How can a small helical protein grip a surface where acidic side chains, histidines and hydrophobic groups lie close together? It has to cover the nonpolar parts without stranding a charge or crowding the backbone. The target here is a Nudix hydrolase domain-containing protein, and the binder is a 65-residue minibinder. Every structure and binding outcome below is computed rather than measured.

Target sequence: MSPNKACPLVLSSIPGTHILLFRHPLAGVQLVKGTIEAGETPAQAALRELSEESGIDAASVVSDLGCWDAEHLNQIWSFQLCDTQALLPEQWTHQTQDDHGHAFSFFWAPLDDLPYADCHPVFRRALRYLTTLLAAQGYVLAHDKRITKPAVKRQHADT

Starting binder: PPPPPPSSRRRRRRERRRRALERRFGPRLREFLVQFLRDLGFTPDELERFENLDELFDVFMFFYD

The two are predicted to dock like this:
Amino acid sequence: MSPNKACPLVLSSIPGTHILLFRHPLAGVQLVKGTIEAGETPAQAALRELSEESGIDAASVVSDLGCWDAEHLNQIWSFQLCDTQALLPEQWTHQTQDDHGHAFSFFWAPLDDLPYADCHPVFRRALRYLTTLLAAQGYVLAHDKRITKPAVKRQHADT
Amino acid sequence: PPPPPPSSRRRRRRERRRRALERRFGPRLREFLVQFLRDLGFTPDELERFENLDELFDVFMFFYD
């Protein structure tokens, strides 16, 4: 199937895999996503959307995780796993001119305790699919709530 | 510092969509956007938080585009 949307995925290497999400004050919790424009590859669109919506500019796509039929408005989403050059904060806000001045609040969520209640149905389905997909690719889903160490130590160990 | 500008293609697409909706629905555009979001699962309390048409359109675009 041919995708029309690109979703850049950013993961953190803490005990238990965490995924980057954001909260919009009116639209709830979401993945970064956007339309693949004419002349773009899904990877190019993913990196462009990541920059525009989160402010992350120093990233590259390291794996194409395939396409997902969202069963929503004829959307086929391409999931593009990204690696960032720099350490990212535990949370931050990013503001675009296109959103009536609303800021996007970025945060990390563990794959075994995702905030489904804050997501509208299409994003809830996307996140459930991603937990299955990432588990099949060998990512550790379970996190230990007693572990509060910064991601820096786990990121260093993964290189 | 000002937020980064959108790409010109993204801005043009959003402007075209906005104008097309305005032409099609006219004074009923707000009602259309509210119903679209209600069909996606927005509750009445959530929908009451929207202050104007621009906010409704911005959120519509997260799901439509």

Substitutions are always in the binder, and each variant is built on and compared with the current lead, initially the starting design.

What does S8T/F62M do? Binder S8 has no lasting target contact, while F62, in helix 4, rests against target F22, H24, Q30 and F104. The pair is predicted to strengthen binding and becomes the current lead. T8 also stays clear of the target, while M62 keeps those neighbors, adds A27 and gives up a backbone hydrogen bond to K33. A flexible thioether may suit this aromatic pocket, although neither substitution is tested alone.

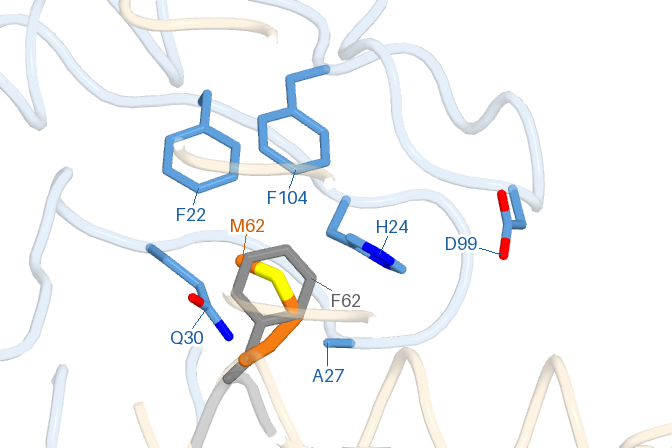
F62M beside target F22, H24, A27, Q30 and F104, with the old side chain gray, the new one orange and target residues blue. Dashes in these pictures mark polar contacts in a single prediction; some don't hold up in repeat predictions, and the text doesn't count them.

How does R10A/Y64I compare? Binder R10, in helix 1, meets target E52 and T96 and forms a salt bridge with E53; the backbone of Y64 hydrogen-bonds to target K5 and Q75. The ranking is essentially unchanged, so the lead stays. A10 only grazes target E52 and D98, and I64 keeps just the K5 bond. The salt bridge may be worth little in water, unless the substitutions offset each other.

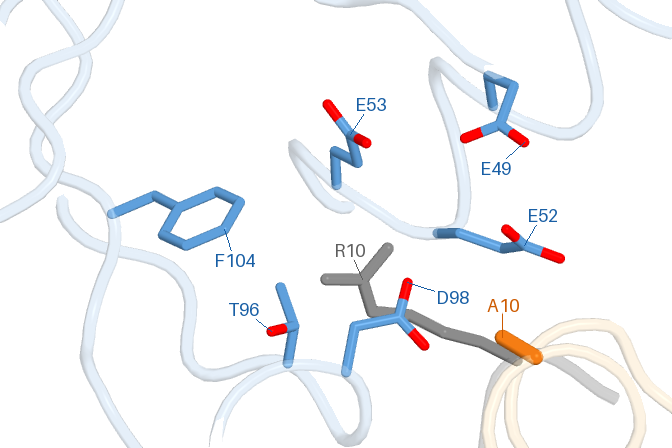
R10A with target E49, E52, E53 and D98.

What follows from M62Q/Y64V? Binder M62 fills the pocket around target F22 and F104, and Y64 makes its backbone bonds to K5 and Q75. Predicted binding stays about level, and the variant is set aside. Q62 leaves both phenylalanines but hydrogen-bonds to target Q30, while V64 trades the Q75 bond for contact with L73. Gains and losses plausibly cancel.

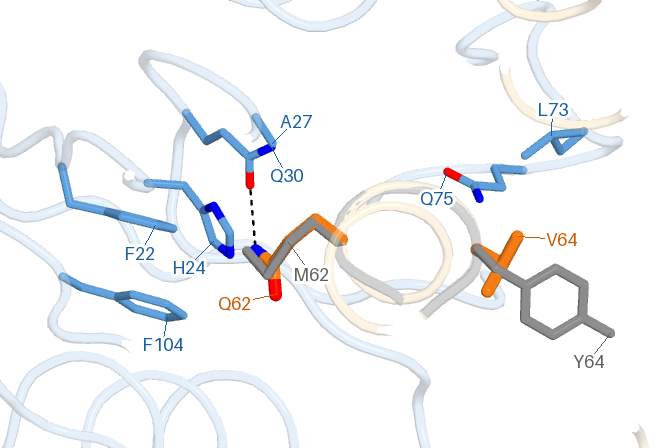
M62Q/Y64V with target F22, Q30, L73, Q75 and F104.

Where does R10M/D54L/M62H land? Binder R10 pairs with target E53, D54 lies against H100, and M62 occupies the aromatic pocket. This variant ranks lower. M10 and L54 merely brush target E52 and H100, respectively, while H62 retains most pocket contacts and hydrogen-bonds to Q30. Lost polar partners or the cost of burying an imidazole could be responsible.

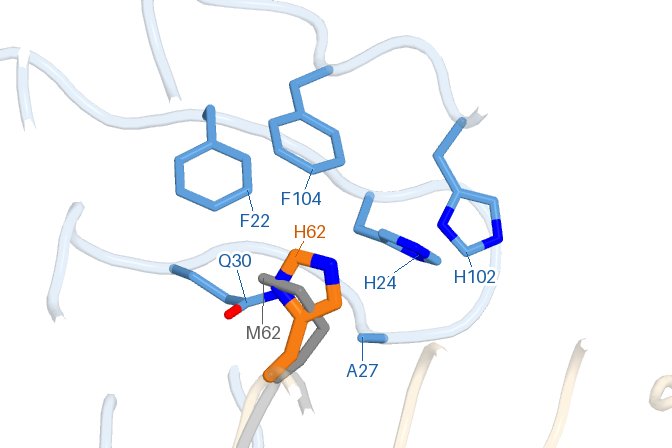
M62H with target F22, H24, Q30 and F104.

What about R10T/F36M/F42E? Besides the R10 salt bridge to target E53, this alters binder F36, which lies on target L73, and loop residue F42, which skims L26. The calculation strongly disfavors it and cannot place the binder reliably. Replacing two phenylalanines, one with a charge, might disturb the binder's own core, but there are no dependable contacts to show this.

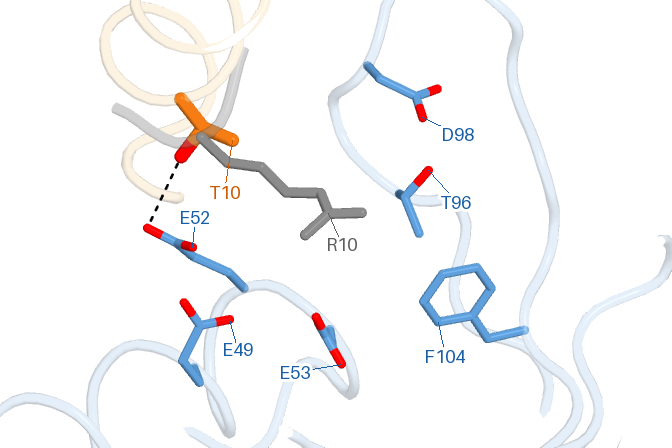
R10T with target E49, E52, E53 and D98.

What happens with V59A alone? Binder V59, in helix 4, presses against target L26. The variant is predicted to bind more tightly and becomes the current lead. A59 hardly reaches L26, while binder F42 gains contact with target A27 and R10 gains salt bridges to E49 and E52. A smaller side chain with a stronger helical preference may let the binder settle better.

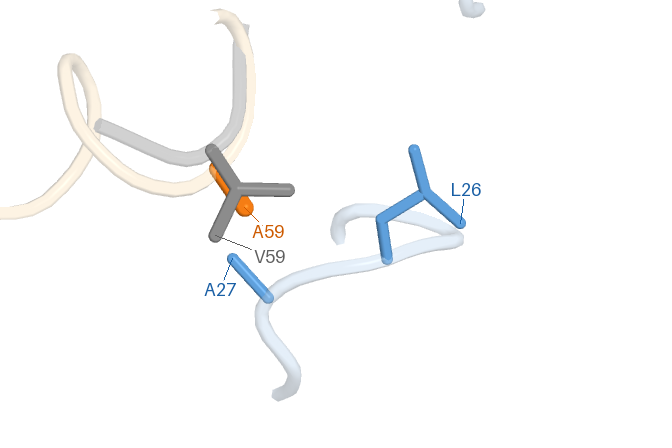
V59A with target L26 and A27.

How does F63I fare? The ring of binder F63 sits among target A27, H120, V122 and F123. The substitution is predicted to weaken binding greatly. I63 keeps a backbone hydrogen bond to target Q75 but loses those side-chain contacts, and binder E46 loses its bond to H120. Isoleucine is hydrophobic too, but probably lacks the reach and flat face this pocket needs.

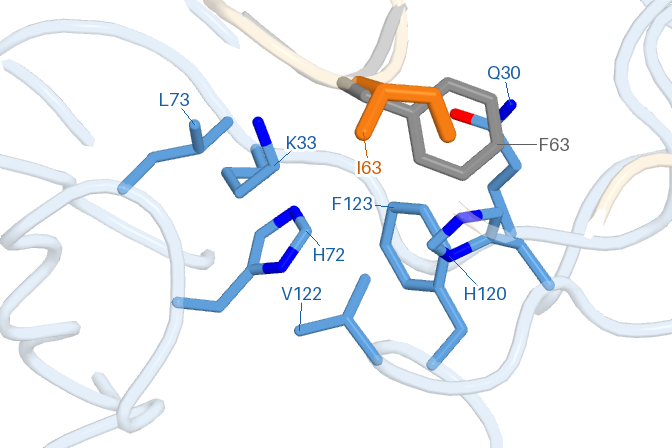
F63I with target H120, V122 and F123.

What is the effect of D58A? Binder D58 hydrogen-bonds to target H100 and H102 while lying against the similarly charged D99. The calculation has no real preference, and the lead is retained. A58 makes only glancing contact with D99 and H102. Relief from charge repulsion may repay the lost hydrogen bonds.

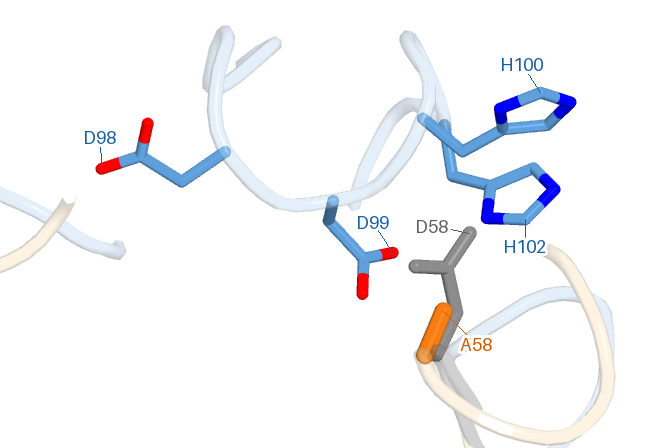
D58A with target D99, H100 and H102.

What does the charge reversal E46R do? Binder E46, in helix 3, hydrogen-bonds to target H120. The variant ranks far lower. R46 still hydrogen-bonds to H120 and also lies against it, so the contacts do not explain the drop. An acid may simply suit this histidine, or the binder's own charge pattern, better.

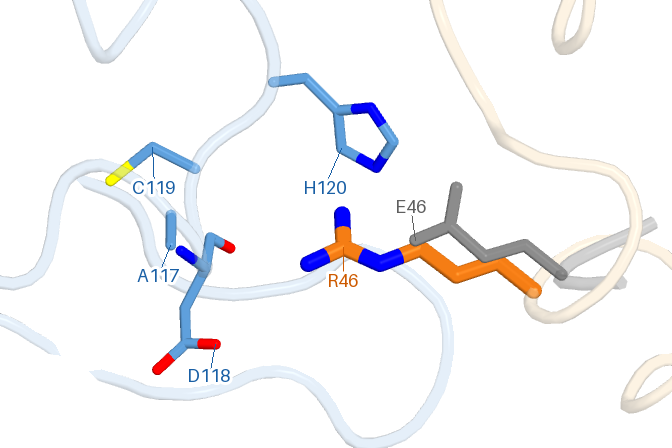
E46R with target D118 and H120.

And S7Q/R10E/D65I? Binder S7 skims target E52 and Q97, R10 now forms salt bridges with E49, E52, E53 and D98, and terminal D65 hydrogen-bonds to K5, K33 and T35. The combination is computed to be unfavorable. Q7 grazes target D98, E10 brings a negative charge close to E49, E52 and D98, and I65 keeps only its backbone bond to K33. Repulsion and lost hydrogen bonds could both contribute.

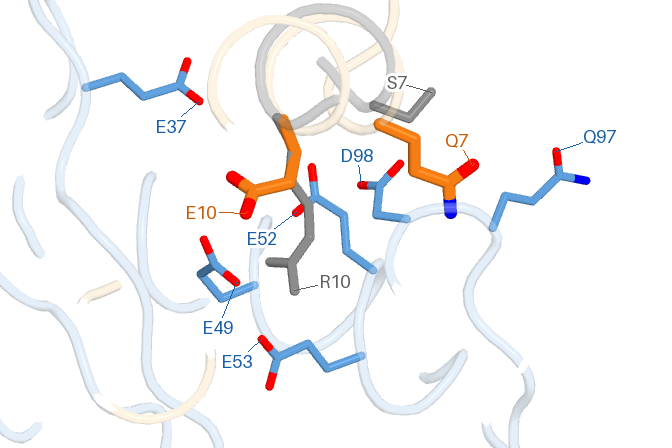
S7Q/R10E with target E49, E52, E53, Q97 and D98.

What comes of R10H/E55L/D58Y? Binder R10 faces the target's acidic cluster, E55 rests on L26, and D58 bonds to H100 and H102. The variant is heavily disfavored, and no trustworthy bound arrangement emerges. Since alanine is tolerated at 10 and 58, added bulk or the change at 55 seems a likelier cause than the lost bonds alone.

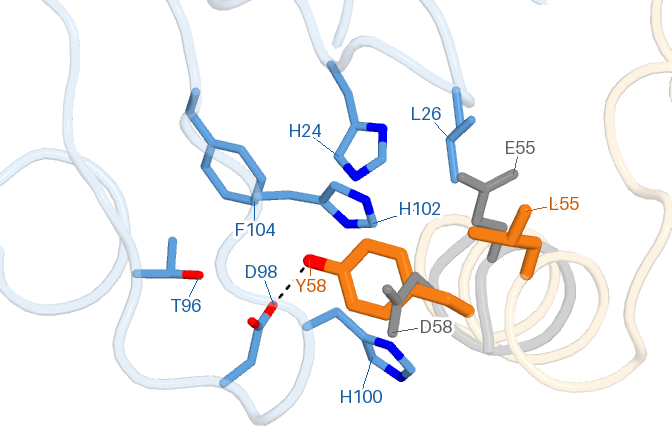
E55L/D58Y with target L26, H100 and H102.

How does the polar substitution F63N compare? Binder F63 again starts among target A27, H120, V122 and F123. The variant is predicted to bind much more weakly. Like isoleucine, N63 preserves only the backbone bond to target Q75. With both a nonpolar and a polar replacement disfavored, the ring's size and shape appear to matter.

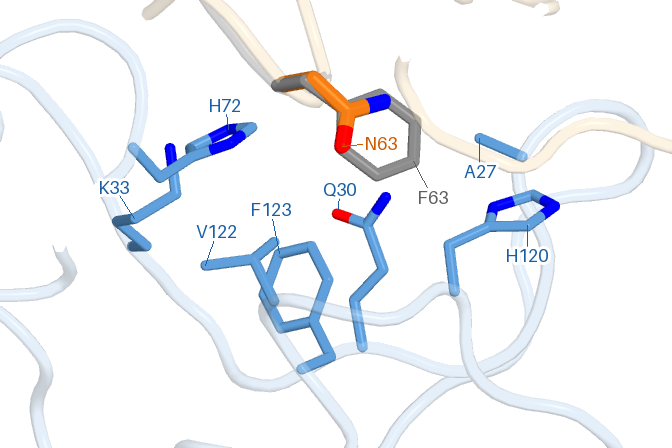
F63N with target A27, H120, V122 and F123.

What does R16A/L40V/Y64V bring? Binder R16 makes no persistent target contact, L40 in helix 2 leans on target H72, and Y64 bonds through its backbone to K5 and Q75. The variant ranks higher and becomes the current lead. A16 stays off the interface, V40 lightly touches target H72, H120 and P121, and V64 exchanges the Q75 bond for contact with L73. Smaller side chains may fit this edge more easily, but Y64V also appeared in a neutral variant, and no single substitution can be credited.

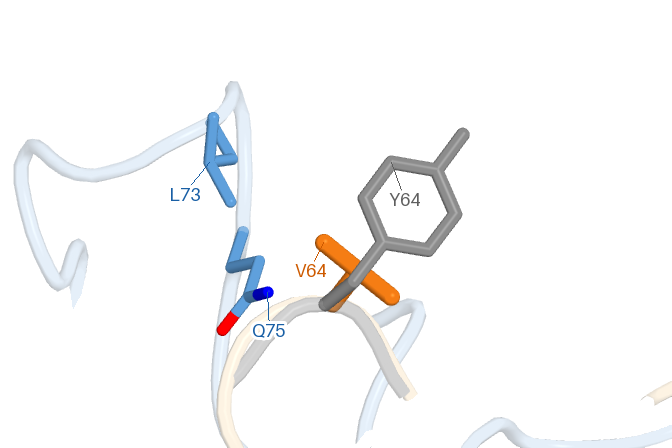
Y64V with target L73 and Q75.

What changes with D65N? Binder D65 hydrogen-bonds to target T35 and, through its backbone, K33, while sitting near the acidic E49. Predicted binding is about the same, so the lead stands. N65 keeps both bonds and removes the side-chain charge, suggesting that repulsion from E49 costs little.

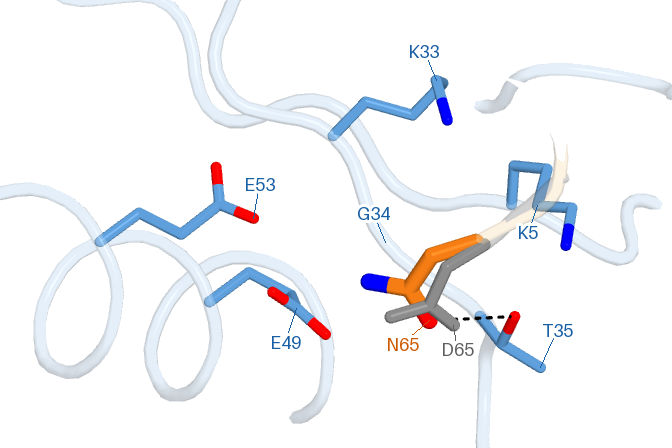
D65N with target K33, T35 and E49.

Where does V40Y/F50M/F63Y rank? Binder V40 brushes target H72, H120 and P121, F50 lies on L26, and F63 fills the pocket at H120, V122 and F123. The calculation disfavors the set. Y40 meets target H72 and L73, M50 stays on L26, and Y63 keeps the pocket while hydrogen-bonding to Q30, H120 and the A27 backbone. These richer contacts do not account for the result, though crowding or the cost of burying a hydroxyl might.

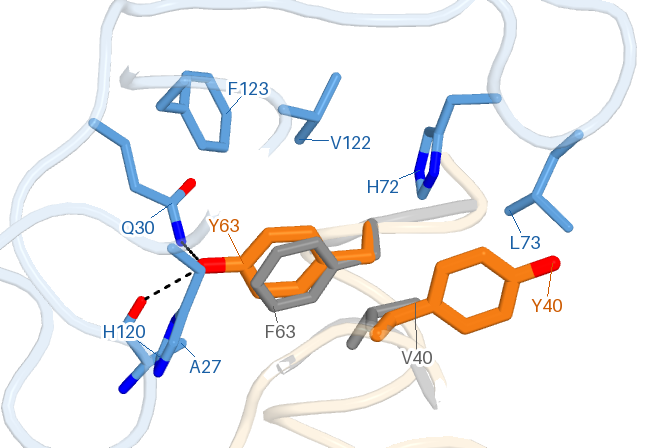
V40Y/F63Y with target A27, Q30, H72, L73 and H120.

What does A59L do? Binder A59 sits just within reach of target L26 and A27. The substitution is predicted to weaken binding sharply. L59 contacts both more fully, but binder R14 and D58 lose interactions with target D99, and E46 loses its bond to H120. Alanine ranks above both valine and leucine, which suggests that bulk here wedges the surfaces apart.

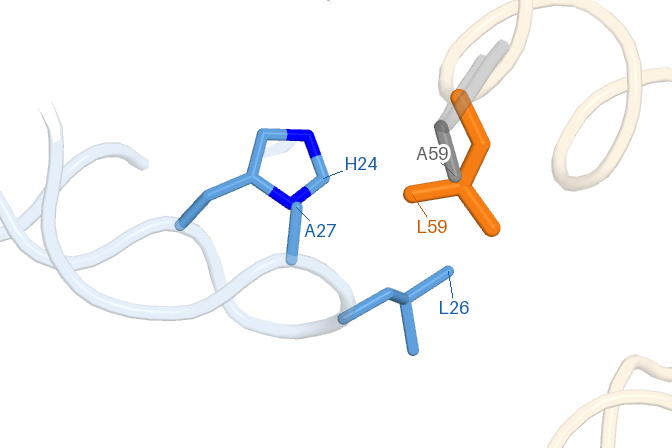
A59L with target L26 and A27.

How does V40Q/F42N fare? Binder V40 lies lightly by target H72, and F42 covers A27 and H120. The pair ranks lower. Q40 hydrogen-bonds to target H72 and N42 to H120, but binder E46 loses its H120 bond and F63 loses contact with V122. The new polar bonds apparently fail to make up for the lost nonpolar cover.

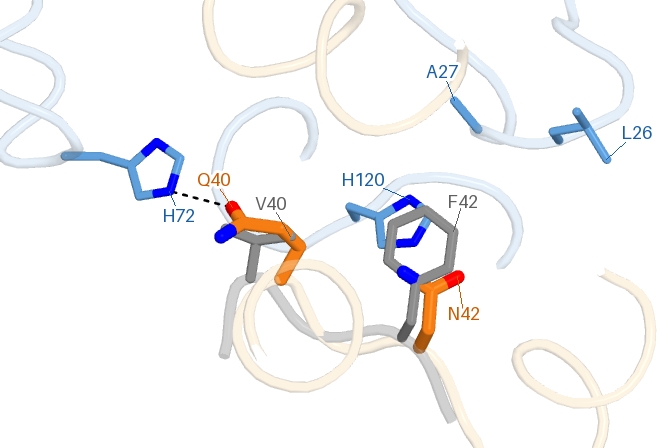
V40Q/F42N with target A27, H72 and H120.

The best design overall therefore carries S8T/R16A/L40V/V59A/F62M/Y64V. It ranks far above the start, and its interface is predicted with confidence.

Final binder: PPPPPPSTRRRRRREARRRALERRFGPRLREFLVQFLRDVGFTPDELERFENLDELFDAFMMFVD

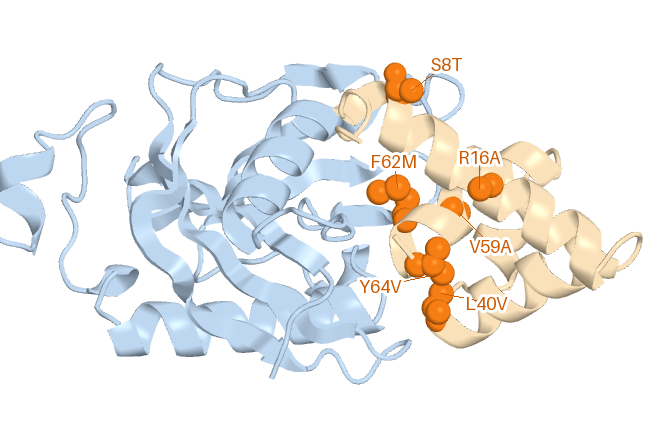
The final complex, with the target pale blue, the binder pale orange and side chains that differ from the start as orange spheres.

What, then, does this target want from a binder? The predictions favor a close-fitting helix 4, with phenylalanine at 63 against target H120, V122 and F123, and alanine at 59 beside L26 and A27. Methionine at 62 suits the pocket at target F22 and F104, and valine is accommodated at 40 and 64, though these choices rest on combined substitutions. The favored design also keeps binder E46 bonded to target H120, and phenylalanines at 36, 42 and 50 over the nonpolar patches at target L73, A27 and L26.

Binder arginines 9, 10, 13 and 14 face the target's acidic residues, although R10 appears replaceable by alanine. Position 58 tolerates alanine, and 65 accepts an acid or an amide. The calculations argue most clearly against giving up the ring at 63, adding bulk at 59 or placing arginine at 46, and less directly against an acid at 10 or polar residues at 40 and 42. Additional contacts alone are a poor guide to predicted binding, since they can come at the expense of the fit elsewhere.